The target is a bacterial sulfurtransferase of the TusA family.

Target sequence: MMEKGIVVDVRGITPDERLKKVSAELDNVNVGELVEIVADDERMLKLAPMMVKSIGKAKFVKSWAAEDGFYHTLVRRE

Starting antibody Fv, with each chain numbered sequentially (H: heavy, L: light; target residues carry no prefix): VH: QVQLQQPGAELVKPGASVKVSCKASGYTFKYAAIYWVKQRPGQGLEWIGRILTRNDDTNYNQKFKGKATLTVDKSSSTAYMQLSSLTSEDSAVYYCAINGSENGIVMEYWGQGTSVTVSS VL: DIVMTQSQKFMSTSVGDRVSVTCKASQNINNYLAWYQQKPGQSPKALIYSASNRLSGVPDRFTGSGSGTDFTLTISNVQSEDLAEYFCQQEYSSPLTFGAGTKLELK

In silico complex, binder last:
């Protein structure tokens, strides 16, 4: 299994709180680096593009339901 | 079968503290959010806060900051809520709950509640 | 804080009827809304998540609907065991807040 880059874990976190957490964590990420967000909320598959756009610090790449049973979103720091 | 085991009752004196346990079984405790809820007759349900088992991160209802302290012991799959400086306003039933739905953050599994009575 | 308003504290009904319990959020919560049932002397039981999805083991007569700010729990073909208090709860923003509850009574 390939190791991923920076991981932001928002499992168990409400939508409002996770937006703030992702925004804060992205401040510590260099431009051009990939960040993977891990959530336990299937609605992230649909909502992640809007969340990432609202934050304004990264570009949405993709979201998927992973084999670990959680929902992952990949973004690139801008 | 997910089960959350709480003591049925705690009798405590004003000014003291009490630590209410919530032992989880049949659940993968590593990635859980453990919630605590207060219920008094006529006051409905009040969310106290939650603790994330993976990193002990807490989020409290501002009303309960300084009153409640949430902790977890991963080795025993047990969450704790400590209530401090007890007054009669703290007499209530206290529930623990865990998220369990694959699609969410809903409090799917609930303990049976602990009746805390603060009396002189 | 998001205020959850259940405008009816009590509702009277008869076995076989259809009742609707309403819940209004003070702001848009998308579909981050759960419904709970609580019978006397028991802990709350989760019925509905994501506004409209029944949890496992919840009878089909329980239907959740709505999104945004206005939500409804509908109980069709009410049974005597449905005597309980029903709470909505938003799961969009901390602190998580509950409605004050609606007690369903049989006539």
């Amino acid at each position: 299994m390939m190791e991923k880059g920076i991981v932001v874990d928002v499992r168990g976190i409400t939508p409002d709180e996770r937006l703030k957490k992702v925004s804060a964590e992205l401040d510590n990420v260099n431009v051009g680096e990939l960040v993977e967000i891990v959530a336990d909320d299937e609605r992230m598959l649909k909502l992640a593009p809007m969340m990432v756009k609202s934050i304004g610090k990264a570009k949405f790449v993709k979201s998927w339901a992973a084999e670990d049973g959680f929902y992952h979103t990949l973004v690139r720091r801008e | 079968q997910v089960q959350l085991q709480q003591p049925g009752a705690e009798l405590v004196k004003p000014g003291a503290s009490v630590k209410v346990s919530c032992k989880a079984s049949g659940y993968t405790f590593k990635y859980a959010a453990i919630y605590w809820v207060k219920q008094r007759p006529g006051q409905g349900l009040e969310w106290i806060g939650r603790i994330l088992t993976r990193n002990d991160d807490t989020n409290y209802n501002q009303k309960f900051k300084g009153k409640a302290t949430l902790t977890v012991d991963k080795s025993s799959s047990t969450a704790y809520m400590q209530l401090s400086s007890l007054t009669s306003e703290d007499s209530a039933v206290y529930y623990c709950a865990i998220n369990g739905s694959e699609n969410g953050i809903v409090m799917e599994y609930w303990g049976q509640g602990t009746s805390v009575t603060v009396s002189s | 804080d998001i205020v959850m308003t259940q405008s009816q504290k009590f509702m009277s009904t008869s076995v076989g009827d259809r009742v609707s319990v309403t819940c209004k959020a003070s702001q848009n919560i998308n579909n981050y809304l759960a419904w709970y049932q609580q019978k006397p002397g028991q802990s709350p039981k989760a019925l509905i998540y994501s506004a409209s999805n029944r949890l496992s083991g919840v009878p089909d007569r329980f239907t959740g609907s709505g999104s945004g700010t206005d939500f409804t729990l509908t109980i069709s073909n009410v049974q005597s065991e449905d005597l309980a208090e029903y709470f909505c709860q938003q799961e969009y923003s901390s602190p998580l807040t509950f409605g004050a509850g609606t007690k369903l009574e049989l006539k």

All structures and changes in binding described here come from computation, not measurement.

With H:Y31D, the first variant is predicted to bind just like the starting design, which remains the template. In CDR-H1, the tyrosine packs against R11 and F70, whereas the aspartate forms a salt bridge with R11. Elsewhere, L:S94 gains a hydrogen bond to E17, while H:N99 loses its bond to D40 and H:I105 its packing on T14. The gains and losses appear to cancel.

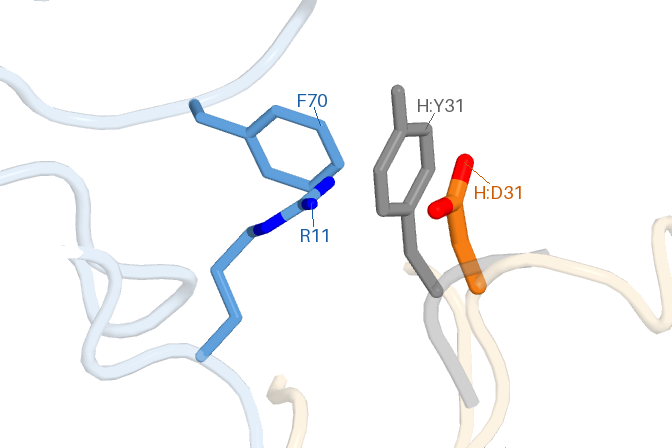
H:Y31D beside R11 and F70, with the old side chain in gray, the new one in orange and target residues in blue. These views use one predicted model apiece and draw its polar contacts as dashes; the text follows the consensus of the predictions, so the two can differ.

With H:R50L in place, the target is predicted to be engaged far worse than by the template, and the mutation is discarded. This CDR-H2 arginine forms a salt bridge with E17, which leucine cannot replace, and the variant has no reliable bound structure. Since nothing else is mutated, the charge pair is probably an important anchor.

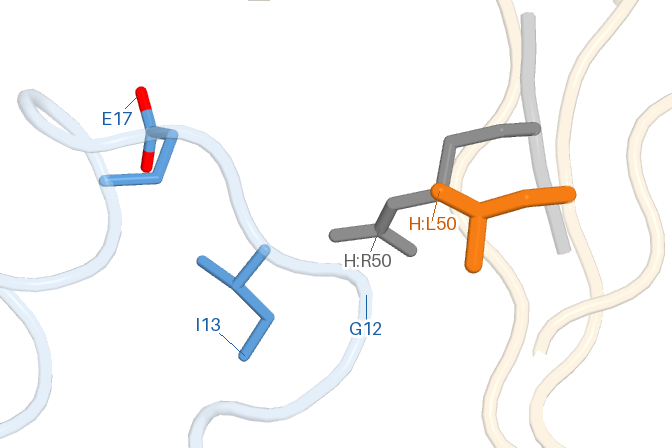
H:R50L with G12, I13 and E17.

The next mutation is H:G104D, and the computed outcome for binding is essentially no change. The CDR-H3 glycine makes a backbone-to-backbone hydrogen bond with D40. Aspartate instead packs on D41 and bonds to the E42 backbone, but brings its negative charge close to both acidic side chains. Contacts from H:L52 to I13, H:N99 to D40 and H:I105 to T14 also disappear. The new interactions may only just cover these costs, and the template keeps its glycine.

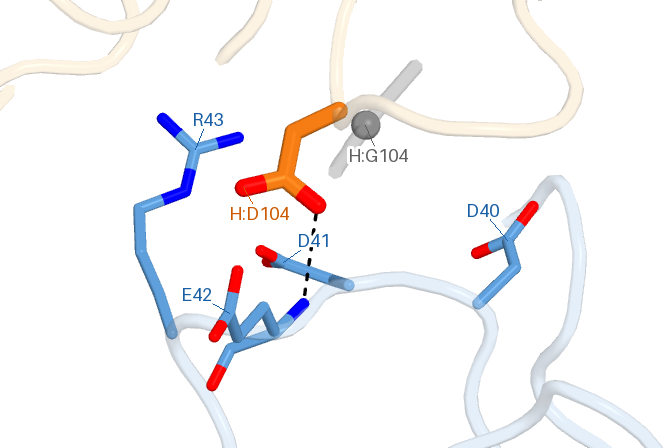
H:G104D beside D40, D41, E42 and R43.

In the variant combining H:R54Y, H:N103S, L:Y92L and L:S94Y, predicted recognition of the target is far poorer. No dependable complex emerges, and none of the four is kept. In the template, H:R54 of CDR-H2 forms a salt bridge with D9 and hydrogen bonds to the backbone of D9 and R11, while L:Y92 of CDR-L3 packs on P15 and bonds to D16 through the backbone. H:N103 and L:S94 only graze the target. Losing the arginine is a plausible cause, but its effect is not isolated.

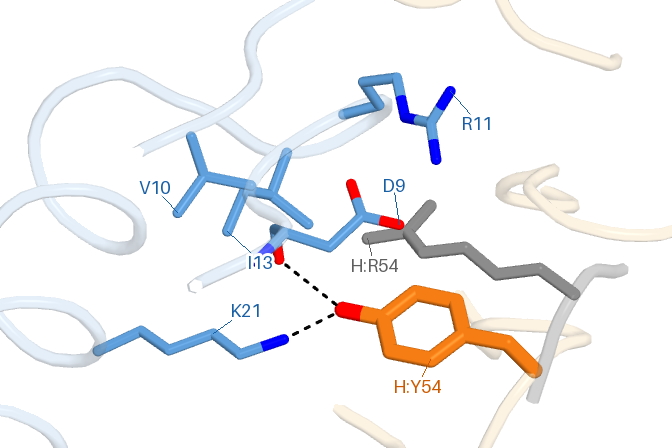
H:R54Y with D9, V10, R11, I13 and K21.

When L:S93G is applied, binding is expected to weaken, so the template stands. The CDR-L3 serine packs against D16 and hydrogen bonds to it, whereas glycine only brushes T14 and D16. The bond from H:N99 to D40 is also lost, although L:N31 gains packing on R43. Removing the side chain probably costs local contact and may make the loop more flexible.

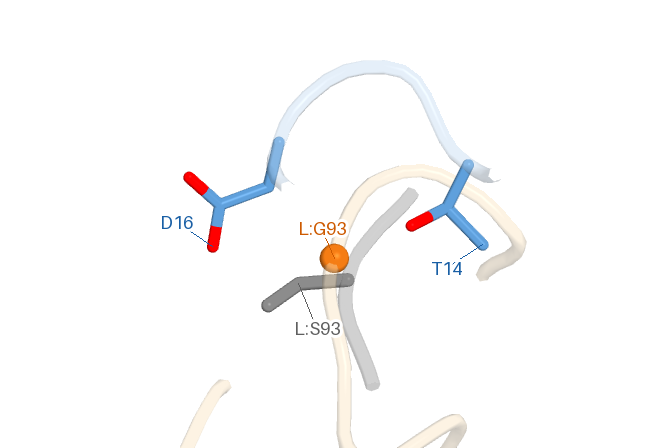
L:S93G near T14 and D16.

The combination of H:R54Y, H:S101G, H:I105A and L:Y92L is classed by prediction as strongly affinity-reducing and is dropped. Its placement on the target is uncertain. In CDR-H3, H:S101 has no stable contact to lose, but alanine shortens the side chain that H:I105 rests on T14. H:R54Y and L:Y92L are shared with the previous four-mutation variant, which casts suspicion on that pair without distinguishing between them.

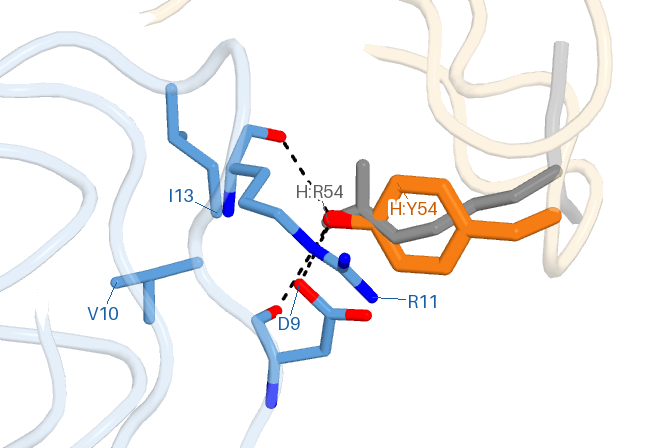
H:R54Y with D9, V10, R11 and I13.

With H:S101K, H:N103H, L:E91D and L:Y92H together, the antibody is predicted to bind more tightly, and this variant becomes the template. In CDR-L3, H92 of the light chain preserves the tyrosine's packing on P15 and backbone bond to D16, and L:D91 adds a glancing approach to the oppositely charged R43. In CDR-H3, H:H103 lightly touches Y71 as well as D40, and H:K101 has no persistent contact. L:S93 loses its hydrogen bond to D16, so that bond seems dispensable here. These small shifts do not explain the gain, and no single mutation can be credited.

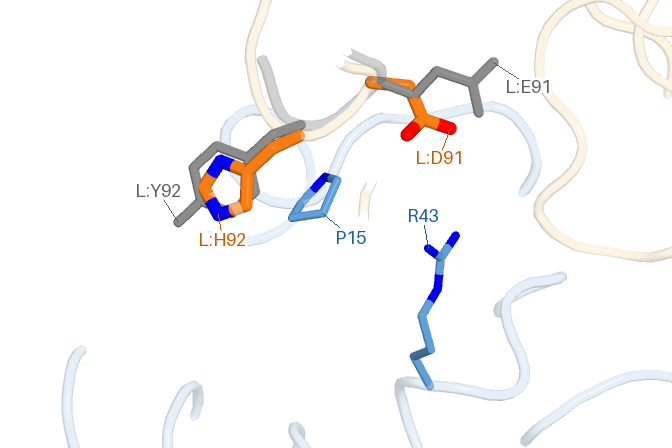
L:Y92H and L:E91D with P15 and R43.

With H:T53P in place, modelled engagement of the target is better than by the template, and the proline is carried forward. Neither residue makes lasting contact with the target from this CDR-H2 position. Elsewhere, H:A33 now packs on G12, H:Y35 bonds to the G12 backbone, and H:E102 makes a backbone-to-backbone bond with E42, while L:Y32 gives up its contacts with R18 and D41. Proline restricts backbone rotation, so it may act indirectly by shaping the loop and adjusting how the antibody sits.

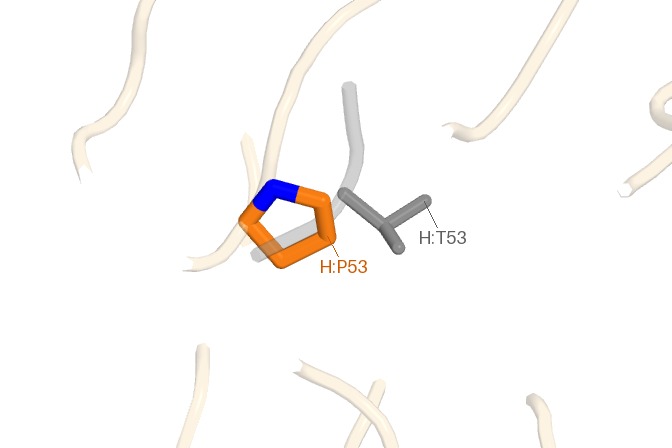
H:T53P, with no target residue close enough to be drawn.

The reversion H:H103N is made next, and the predicted outcome is a decline in binding. In the current template, the histidine hydrogen bonds to E42 and pairs its backbone with that of D40. Asparagine retains only a faint contact with D40. The longer imidazole side chain may reach the E42 carboxylate more readily and help hold CDR-H3 against this acidic stretch. This single change supports the value of histidine in the present background, and it stays.

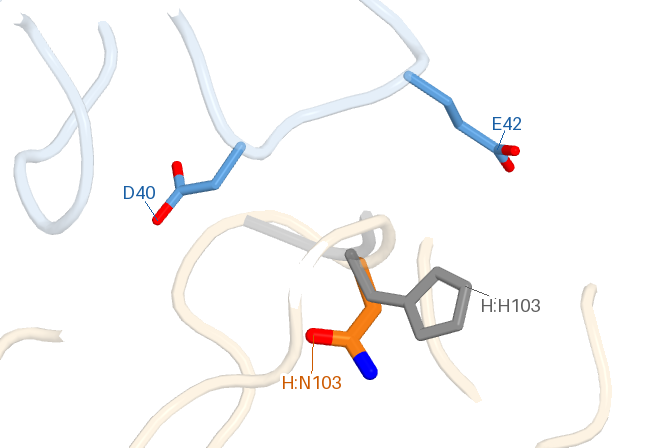
H:H103N beside D40 and E42.

In the H:L52Y variant, computed recognition of the target is much poorer, and leucine is retained. This CDR-H2 leucine packs against G12 and I13, while the tyrosine variant cannot be placed with confidence. Because G12 has no side chain, the antibody can approach the target backbone closely here, and a large aromatic ring probably does not fit.

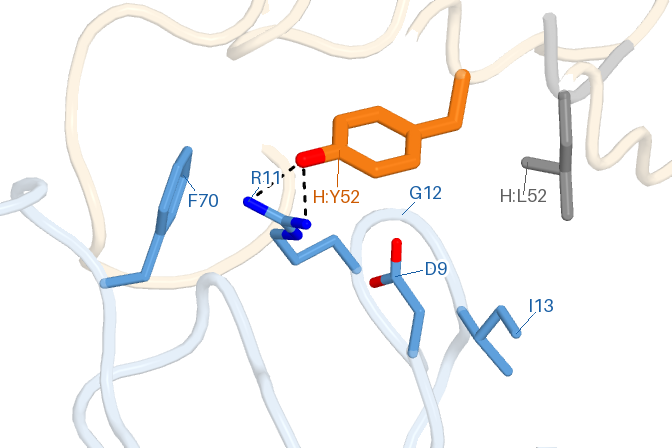
H:L52Y with D9, R11, G12, I13 and F70.

When L:L96D is applied, binding is expected to weaken sharply, and the variant is set aside. The CDR-L3 leucine makes only marginal contact with T14, yet the aspartate leaves no trustworthy bound structure. Direct contacts do not account for so large an effect. This part of the loop usually lies where the heavy and light domains meet, so a partly buried charge could disturb the binding site.

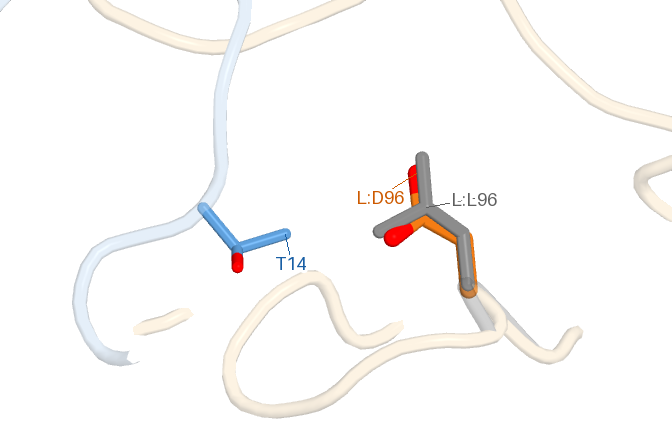
L:L96D near T14, with the variant overlaid on the template's pose.

For H:A33G, H:R54H, L:Y32D and L:D91N combined, the predicted classification is strongly affinity-reducing. No binding mode is well defined, and the template is unchanged. In that template, H:A33 packs on G12, H:R54 pairs with D9, L:Y32 of CDR-L1 packs on P15 and R43, and L:D91 forms a salt bridge with R43. The mutations remove the residues behind both charge pairs and both packing sites, so any of them could contribute to the loss.

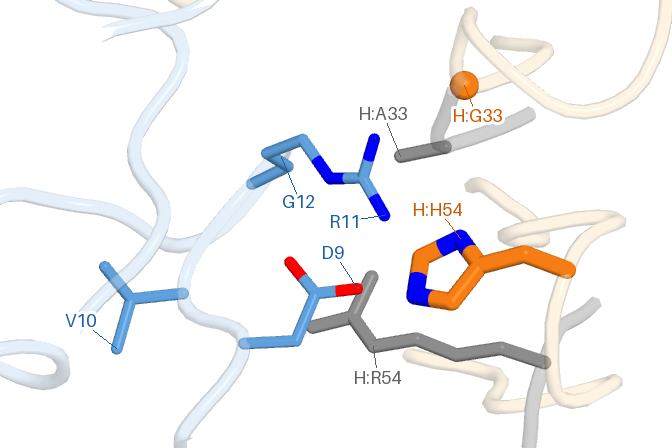
H:R54H and H:A33G with D9, V10, R11 and G12.

With L:S50Y, the antibody is predicted to bind more loosely, and serine is kept. The CDR-L2 serine hydrogen bonds to R43, whereas tyrosine bonds to D41 and packs on E42 and R43. H:E102 gains a bond to Y71, but H:H103 loses its bond to E42. The larger residue touches more of the target, yet seems to do so at the expense of more useful polar interactions.

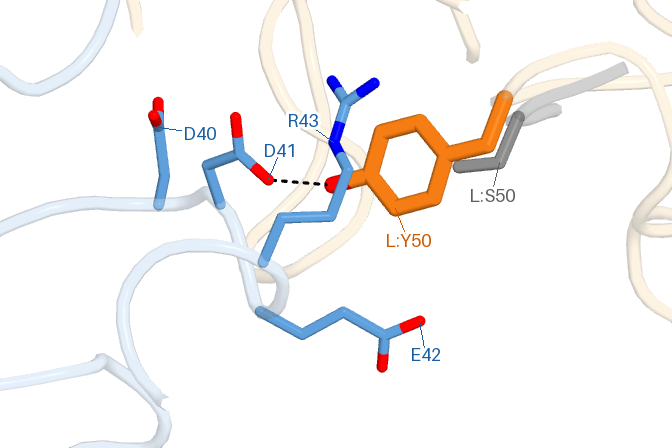
L:S50Y with D40, D41, E42 and R43.

With H:I105P in place, the target is predicted to be engaged better, and this variant takes over as the template. The isoleucine packs on G12, I13 and T14, while proline packs on T14 alone. Nearby, the H:H103 backbone gains a hydrogen bond to R43. Since direct packing shrinks, the benefit probably comes from proline holding CDR-H3 in a shape that suits the segment from D40 to R43.

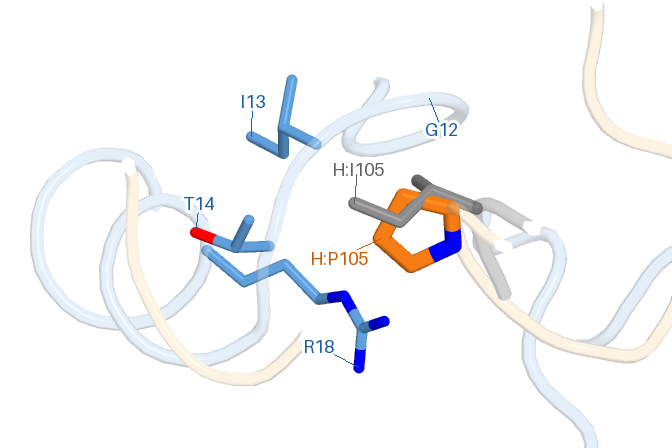
H:I105P with G12, I13, T14 and R18.

The mutations H:K101L, H:P105T, L:Y49N and L:S93A are introduced together, and the computed outcome is a large decline in binding, so none is adopted. In the template, H:K101 bonds to the D68 backbone and packs on G69 and F70, but leucine only skims this region. H:T105 packs on I13 and T14, although the H:H103 backbone bond to R43 that arrived with proline is gone. The framework residue L:Y49 loses its slight contact with E42 on becoming asparagine, and L:A93 packs on D16. L:N31 also loses a bond to R43, while L:Y32 gains packing on L47 and L:S94 a bond to E17. A weaker CDR-H3 attachment is a reasonable explanation, though the mutations are not separated.

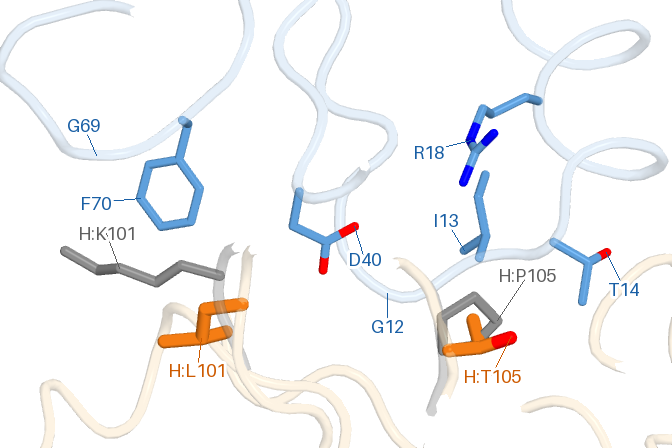
H:K101L and H:P105T with T14, D40, G69, F70 and neighboring target residues.

In the variant carrying H:Y35R, H:H103N, H:G104A and L:Y49F, predicted recognition is far poorer, and the template is retained. No credible complex is obtained. In the template, H:Y35 bonds to the G12 backbone, H:H103 to D40, E42 and R43, and H:G104 to D40, while L:Y49 hardly reaches E42. H:H103N is already unfavorable alone in an earlier template, and arginine at H:35 may add a poorly accommodated charge. The individual contributions remain unresolved.

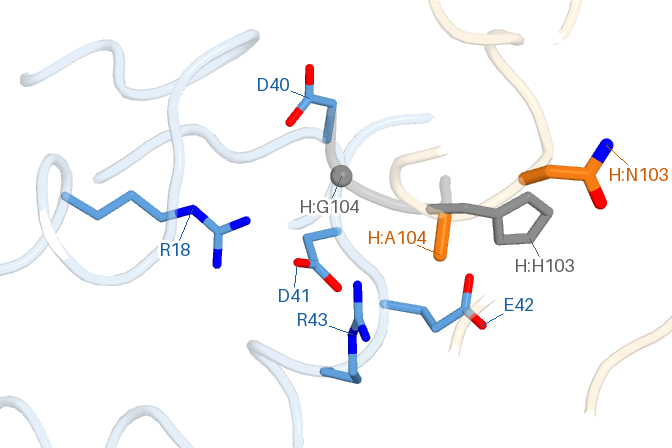
H:H103N and H:G104A with R18 and D40 to R43, with the variant overlaid on the template's pose.

The best design overall carries H:T53P, H:S101K, H:N103H, H:I105P, L:E91D and L:Y92H. Its predicted binding is far better than that of the starting design, and its interface is modelled with confidence.

Final sequence: VH: QVQLQQPGAELVKPGASVKVSCKASGYTFKYAAIYWVKQRPGQGLEWIGRILPRNDDTNYNQKFKGKATLTVDKSSSTAYMQLSSLTSEDSAVYYCAINGKEHGPVMEYWGQGTSVTVSS VL: DIVMTQSQKFMSTSVGDRVSVTCKASQNINNYLAWYQQKPGQSPKALIYSASNRLSGVPDRFTGSGSGTDFTLTISNVQSEDLAEYFCQQDHSSPLTFGAGTKLELK

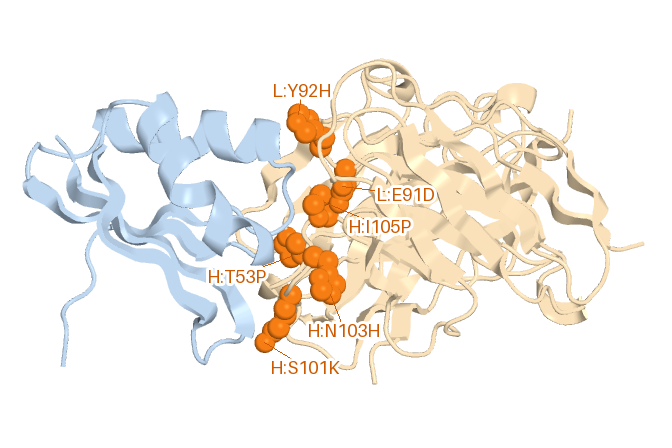
The final complex, with the target in pale blue, the antibody in pale orange and side chains that differ from the start as orange spheres.

Against this target, the predictions favor complementary charges around a closely fitted loop at G12 to T14. H:R50 pairs with E17, H:R54 with D9 and L:D91 with R43, although only H:R50 is tested alone. Between them, G12 and I13 suit a compact hydrophobic residue at H:52, supported by H:A33 and H:Y35, while L:Y32 covers P15 and R43. The segment from D40 to R43 favors hydrogen bonding, supplied by histidine at H:103, the CDR-H3 backbone, L:N31 and a small serine at L:50. H:K101 extends the interface to D68, G69 and F70. Prolines at H:53 and H:105 each improve predicted binding, probably through loop shape.

The predictions disfavor removing the arginine at H:50, placing tyrosine at H:52 or L:50, putting an acidic residue at L:96, and reducing L:93 to glycine. Every combination that replaces H:R54 also fares badly. Aspartate is tolerated at H:31 and H:104 in the starting design but brings no advantage, and a side chain that touches more of the target is not necessarily favored over one that preserves its neighbors' hydrogen bonds.